Fitting a minibinder to a phage head-tail adaptor

A tryptophan on a beta strand stood out as the only aromatic residue in the site, a surface otherwise made largely of arginines, acidic residues, loop prolines and aliphatic side chains. It belonged to the target, a phage head-tail adaptor from Selenomonadaceae, and facing it was an 85-residue minibinder.

The target sequence, possibly a single domain of the protein: MIRAARLRHRIEILRPSYGEDVGFGGLEGYASEGMAWAEFLRPRFTQSDAMGSGVATEITQGIRIRPRPIEKGWKVRRGDEEFHVLHVDDSTAGEIILTTKGVDPGG

The starting binder: SNLERAIALFKETKGEIAQQYQKLKKEFFEILAAQYGPGNIDEEVLRQEVKDELRNWLKWFFRKKGVPVTDKQAQIMAEIIVALQ

The two are predicted to dock like this:
């Protein structure tokens, strides 16, 4: 089985912090919850109809990690890239699949 | 108290937690071997990576059981599990 070897990206898990000074670099709003090994899945292109235009394309990045605390609204960081966690799928034993959106289109 | 519930749950699920620890050891060896080569894995690095991951998994596991634990409590549990192996 090579599943663990696929977790080759090191990411930082960022928890939102409200009304409290975090202290890391003086940044308010997010605190580090430590590192995780991750697999970055193939980016997905989805049409967004939120504005009724039918022309907006959203790029989402699937990220697989081991079970740990993480919720919608958190961020993950790989180097200088940040990804906002839009959805957390913890329905499969032994893994969590994050649906994220970042500034780096995978397309 | 929540501490008493956490202790009781830990005792009840200790076997499952030990199985998770062994699974993590195997998987983290594979990760580090892929990155550094199997003959170049520092045992202390492996042990620390597995303990950190077990601590995070324990926070998730106990939360799912309705008995959330702090990071420090999860760390103590992880240390106990590692020591018992």
């Amino acid at each position: 089985m090579i599943r663990a070897a696929r977790l080759r990206h090191r990411i930082e898990i960022l928890r939102p912090s409200y009304g409290e000074d975090v202290g890391f670099g003086g940044l308010e709003g997010y605190a580090s919850e430590g590192m995780a090994w991750a697999e970055f899945l193939r980016p997905r292109f989805t049409q967004s109809d939120a504005m009724g235009s039918g022309v907006a394309t959203e790029i989402t990045q699937g990220i697989r990690i081991r079970p740990r605390p993480i919720e919608k609204g958190w961020k993950v960081r790989r180097g200088d890239e940040e990804f906002h966690v839009l959805h957390v799928d913890d329905s499969t034993a032994g893994e969590i699949i994050l649906t994220t959106k970042g500034v780096d289109p995978g397309g | 108290s929540n501490l008493e519930r956490a202790i009781a749950l830990f005792k009840e699920t200790k076997g499952e937690i030990a199985q998770q620890y062994q699974k993590l050891k195997k998987e983290f060896f594979e990760i580090l071997a892929a990155q550094y080569g199997p003959g170049n894995i520092d045992e202390e690095v492996l042990r620390q990576e597995v303990k950190d991951e077990l601590r995070n998994w324990l926070k998730w596991f106990f939360r799912k059981k309705g008995v959330p634990v702090t990071d420090k409590q999860a760390q103590i549990m992880a240390e106990i599990i590692v020591a018992l192996q």

All structures and binding effects here were computed, so experiments might tell a different story.

The binder met the target with two helices. On helix 1, F28, I31 and Q35 gathered around the target's tryptophan, W37, while E27 formed a salt bridge with target R66. Helix 2 lay along the target loop from R66 to P69, and its E49, R63 and K64 paired with target R10, E71 and D90, respectively. Each round made one mutation in the reference, meaning the best design so far, beginning with the starting binder.

Round 1 tried F28W on helix 1 and gave a poorer predicted binder. The phenylalanine had rested against both W37 and R66 of the target, whereas the tryptophan kept only W37. Binder E49 also lost its hydrogen bond to W37. The larger ring probably fitted less well between the two target side chains.

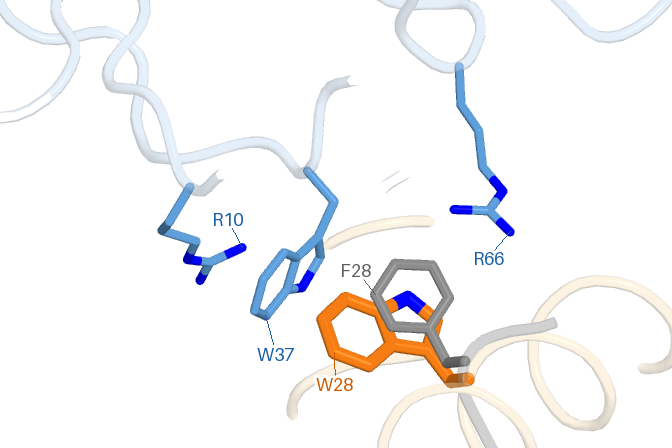
F28W beside target R10, W37 and R66, with the old side chain in gray, the new one in orange and target residues in blue. Each close-up shows one of several predicted models, with close polar atoms joined by dashes; the text follows the consensus of the predictions, so the two can differ.

In round 2, E27H was expected to reduce affinity sharply. The glutamate had lain against target A4 and R66, pairing its negative charge with the arginine. With histidine, the binder could not be placed reliably, so there were no new contacts to read. Histidine is mostly uncharged at neutral pH, which made loss of the salt bridge a likely cause.

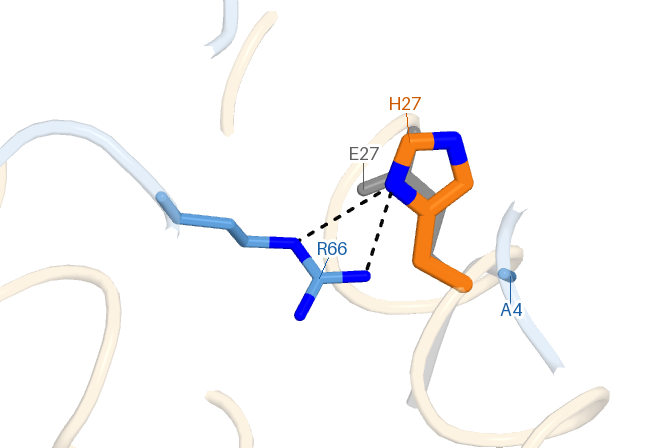
E27H with target A4 and R66.

E53M, on helix 2, came in round 3 and was expected to hurt. The glutamate had leaned on target R66, but the methionine only grazed W37, and binder F28 lost touch with R66 too. An acidic side chain seemed a better neighbor for the arginine than a nonpolar one.

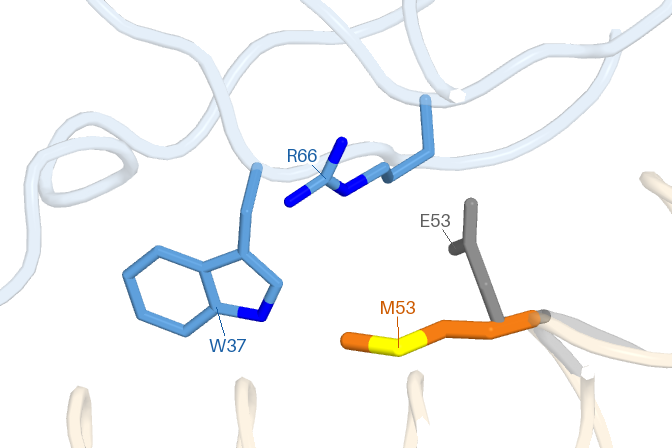
E53M near target W37 and R66.

Round 4 made E30V on helix 1, producing a better predicted binder. The glutamate had merely brushed target M1 and A4, while the valine settled against A4 and A5 in a target helix. Alanines offer only methyl groups, so a compact hydrophobic partner plausibly suited them better than a charged one. The E30V design became the reference.

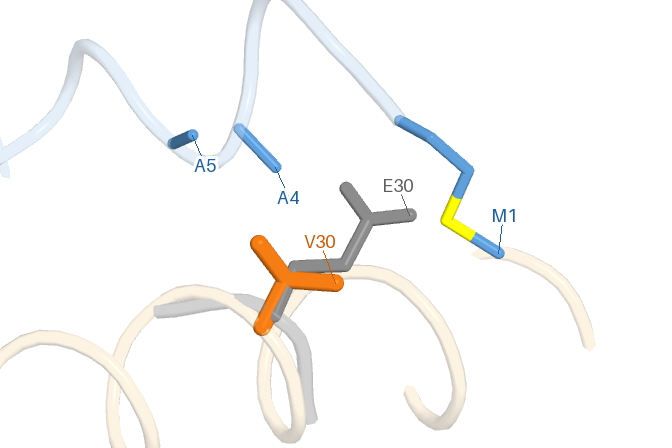
E30V facing target M1, A4 and A5.

Next door, I31V in round 5 was expected to reduce affinity. The isoleucine had spanned target A4, L7 and W37, but valine, one carbon smaller, reached only W37. Binder V30 also drew away from A4, and E27 no longer lay closely against R66. That extra carbon apparently helped fill the space between the target helix and the tryptophan.

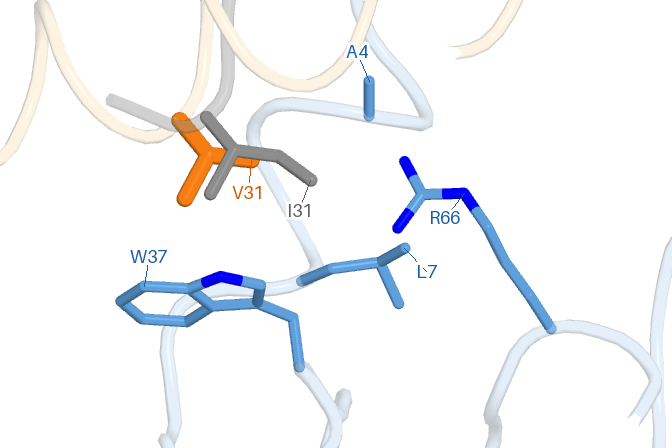
I31V among target A4, L7, W37 and R66.

With F28K, round 6 yielded a poorer predicted binder. Lysine kept the contact with target W37 but gave up R66, as tryptophan had. Elsewhere, binder V30 came off A5 and E53 came off R66. Losing the arginine contact may have been the shared problem, with lysine also bringing an unwelcome positive charge close to it.

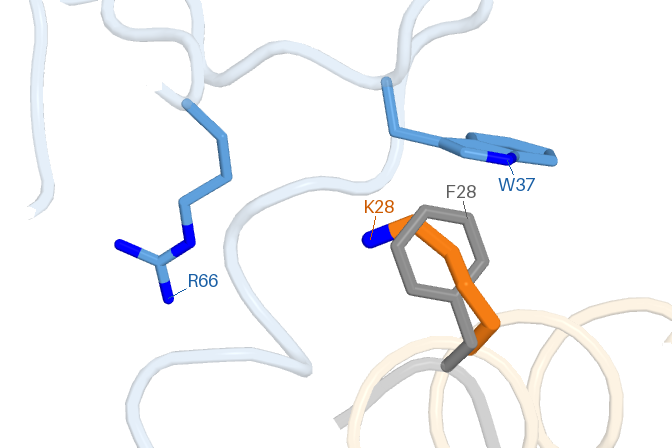
F28K with target W37 and R66.

The mutation in round 7, V30L, was expected to hurt. Leucine lay against target M1 instead of the A4 and A5 pair that valine had covered. Both side chains are hydrophobic, so the difference was probably one of shape, with the shorter valine better matched to the alanines. V30 stayed.

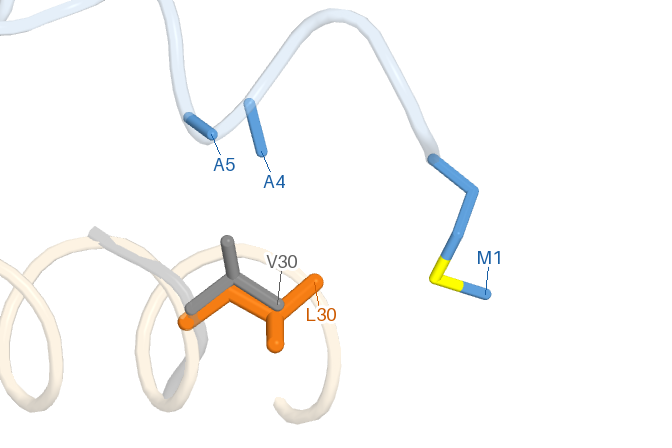
V30L alongside target M1, A4 and A5.

Round 8 introduced F28T, which was expected to enhance affinity. The ring's contacts with target W37 and R66 gave way to a hydrogen bond from threonine to R66, and binder E53 gained a salt bridge with the same arginine. A small polar residue may have both engaged R66 and left room for the glutamate to approach, whereas tryptophan and lysine had let the arginine go. The reference now carried F28T and E30V.

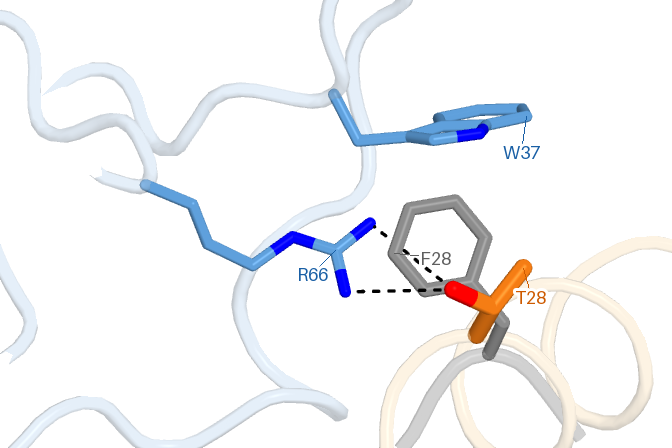
F28T next to target W37 and R66.

N56Y, on helix 2, left predicted binding about the same in round 9. Tyrosine rested on target R68 just as asparagine had, so the ring found no new partner. Binder E27 lost its close fit against R66 but kept the salt bridge. The reference retained N56.

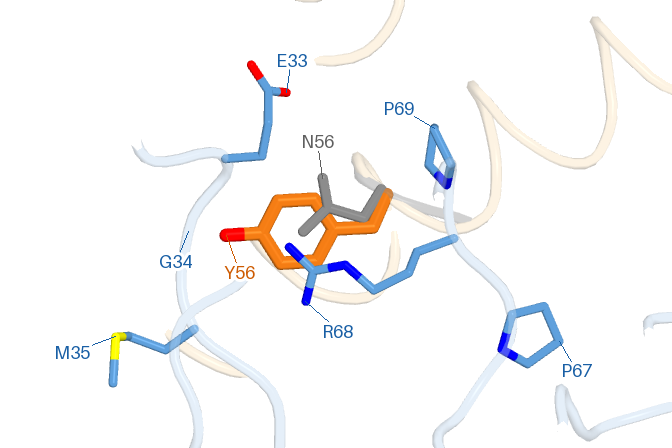
N56Y with target E33, G34, M35, P67, R68 and P69.

In round 10, K23A on helix 1 was expected neither to help nor to hurt. The lysine had only skimmed target G94, and alanine made no lasting contact. Binder E27 again sat less snugly on R66, at no evident cost. Position 23 appeared too peripheral to matter much, and the mutation was not kept.

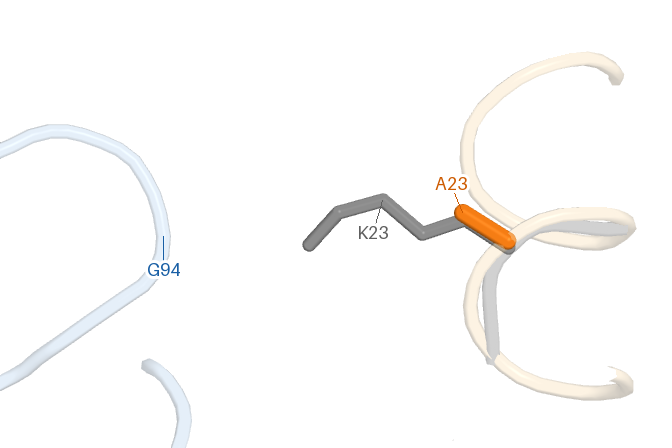
K23A and target G94.

Round 11 tested L32M on helix 1, with little change in predicted affinity. Leucine had touched target W37, while methionine found no stable partner, and the hydrogen bond from binder E49 to W37 disappeared. Neither interaction seemed to carry much weight. The reference stood.

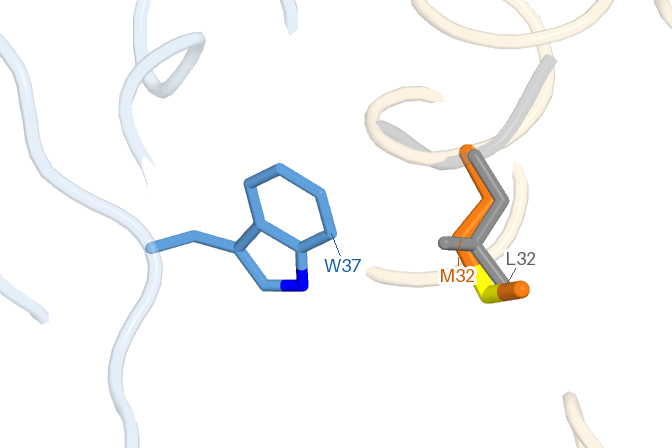
L32M near target W37.

K59I, on helix 2, gave a comparable predicted binder in round 12 and was set aside. Both side chains lay against target P69, suggesting that the proline was as content with isoleucine as with the hydrocarbon stem of lysine. Binder D71 also came near the similarly charged target E33, though the contacts could not show whether this offset any gain.

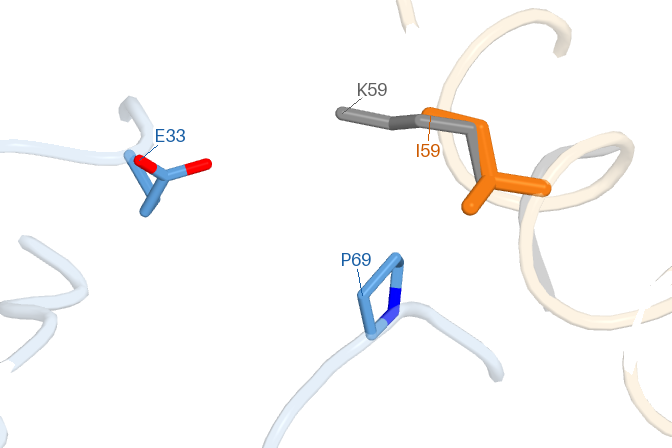
K59I with target E33 and P69.

Round 13 brought E53K, a charge reversal expected to hurt badly. In the reference, the glutamate lay against target R66 and formed a salt bridge with it. The lysine variant had no dependable modelled position on the target. Methionine had removed the negative charge here, and lysine presumably went further by turning attraction into repulsion.

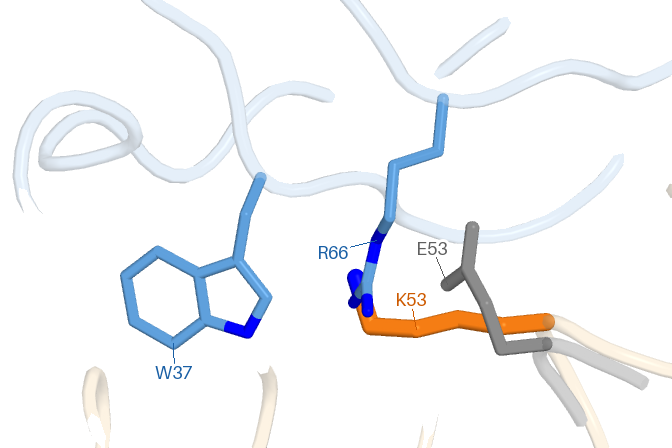
E53K, with the variant laid onto the reference's pose, beside target W37 and R66.

For L24A on helix 1, in round 14, predicted affinity held roughly steady. Leucine had pressed against target R66, which alanine scarcely reached. This nonpolar contact seemed to matter less than the arginine's polar partners. The reference kept its leucine.

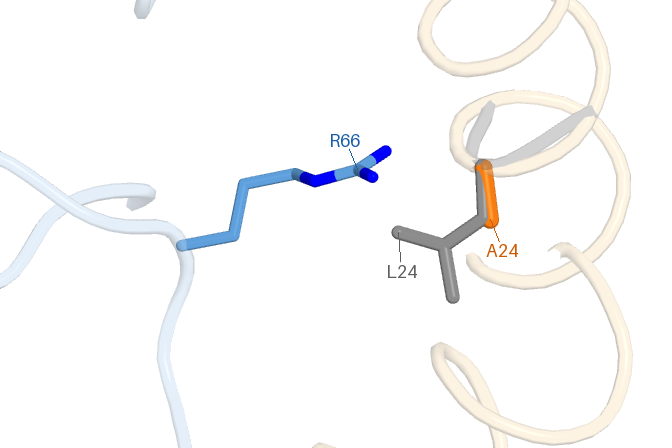
L24A facing target R66.

Round 15 made L32S and was essentially neutral for predicted binding. The small, polar serine gave up leucine's contact with target W37, and binder E49 lost its salt bridge to target R10. That pairing therefore looked dispensable, a reminder that salt bridges are not all worth the same. Serine was not carried forward.

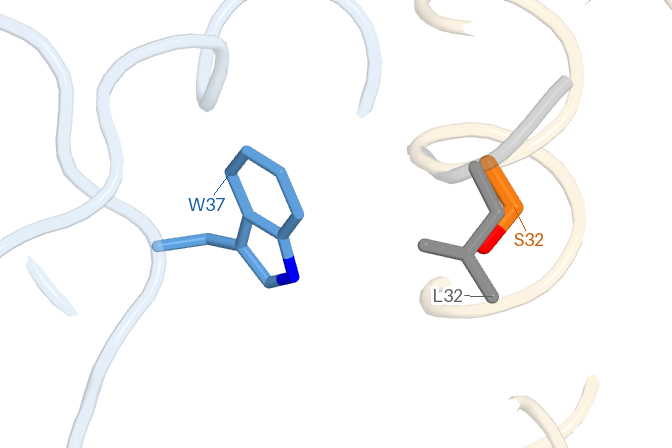
L32S with target W37.

In round 16, L32F was expected to bind about as well as the reference. Phenylalanine preserved the contact with target W37, but the aromatic ring brought no clear benefit. Since leucine, methionine, serine and phenylalanine all fared alike, position 32 probably contributed little.

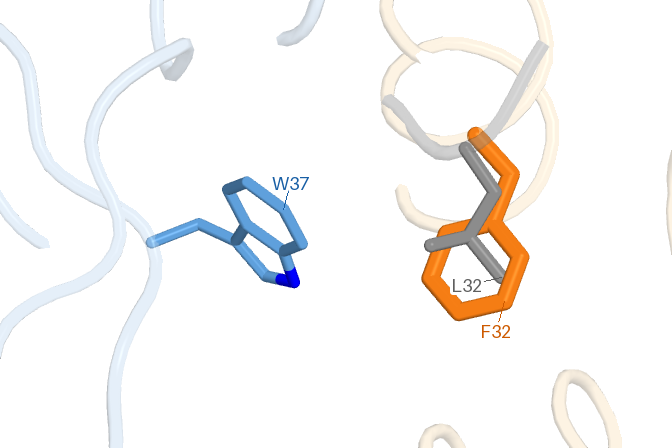
L32F beside target W37.

The best design overall was the one from round 8, carrying F28T and E30V. It was a far better predicted binder than the start, and its interface was modelled with confidence.

Its sequence: SNLERAIALFKETKGEIAQQYQKLKKETFVILAAQYGPGNIDEEVLRQEVKDELRNWLKWFFRKKGVPVTDKQAQIMAEIIVALQ

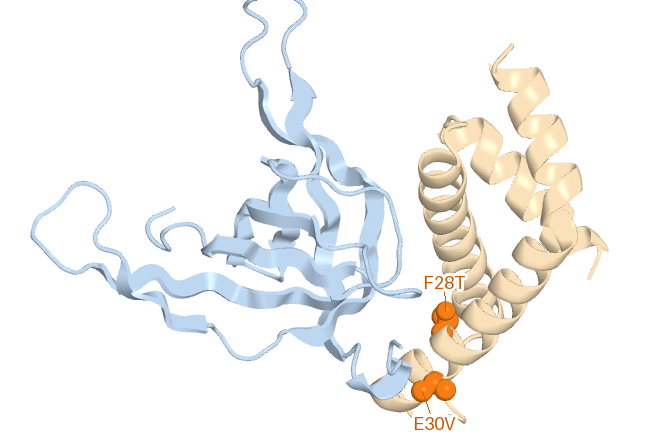
The whole final complex, with the target in pale blue, the binder in pale orange and the side chains changed by F28T and E30V as orange spheres.

Above all, the predictions favored a binder that surrounded target R66 with polar partners: glutamates at binder positions 27 and 53 for salt bridges, and a small hydrogen-bonding threonine at 28. Next they favored hydrophobic side chains of well-matched size, with valine at 30 against target A4 and A5, and isoleucine at 31 reaching across A4, L7 and W37. Binder W57 and W60 covered the target loop around P67, and R63 and K64 paired with target acids, but these were never varied, so their worth remained untested. Binder positions 23, 24, 32, 56 and 59 tolerated the substitutions tried.

The changes to avoid, by these predictions, were a bulky or positive residue at binder position 28, a longer or charged one at 30, a shorter one at 31, and especially the loss of the acid at 27 or its reversal at 53.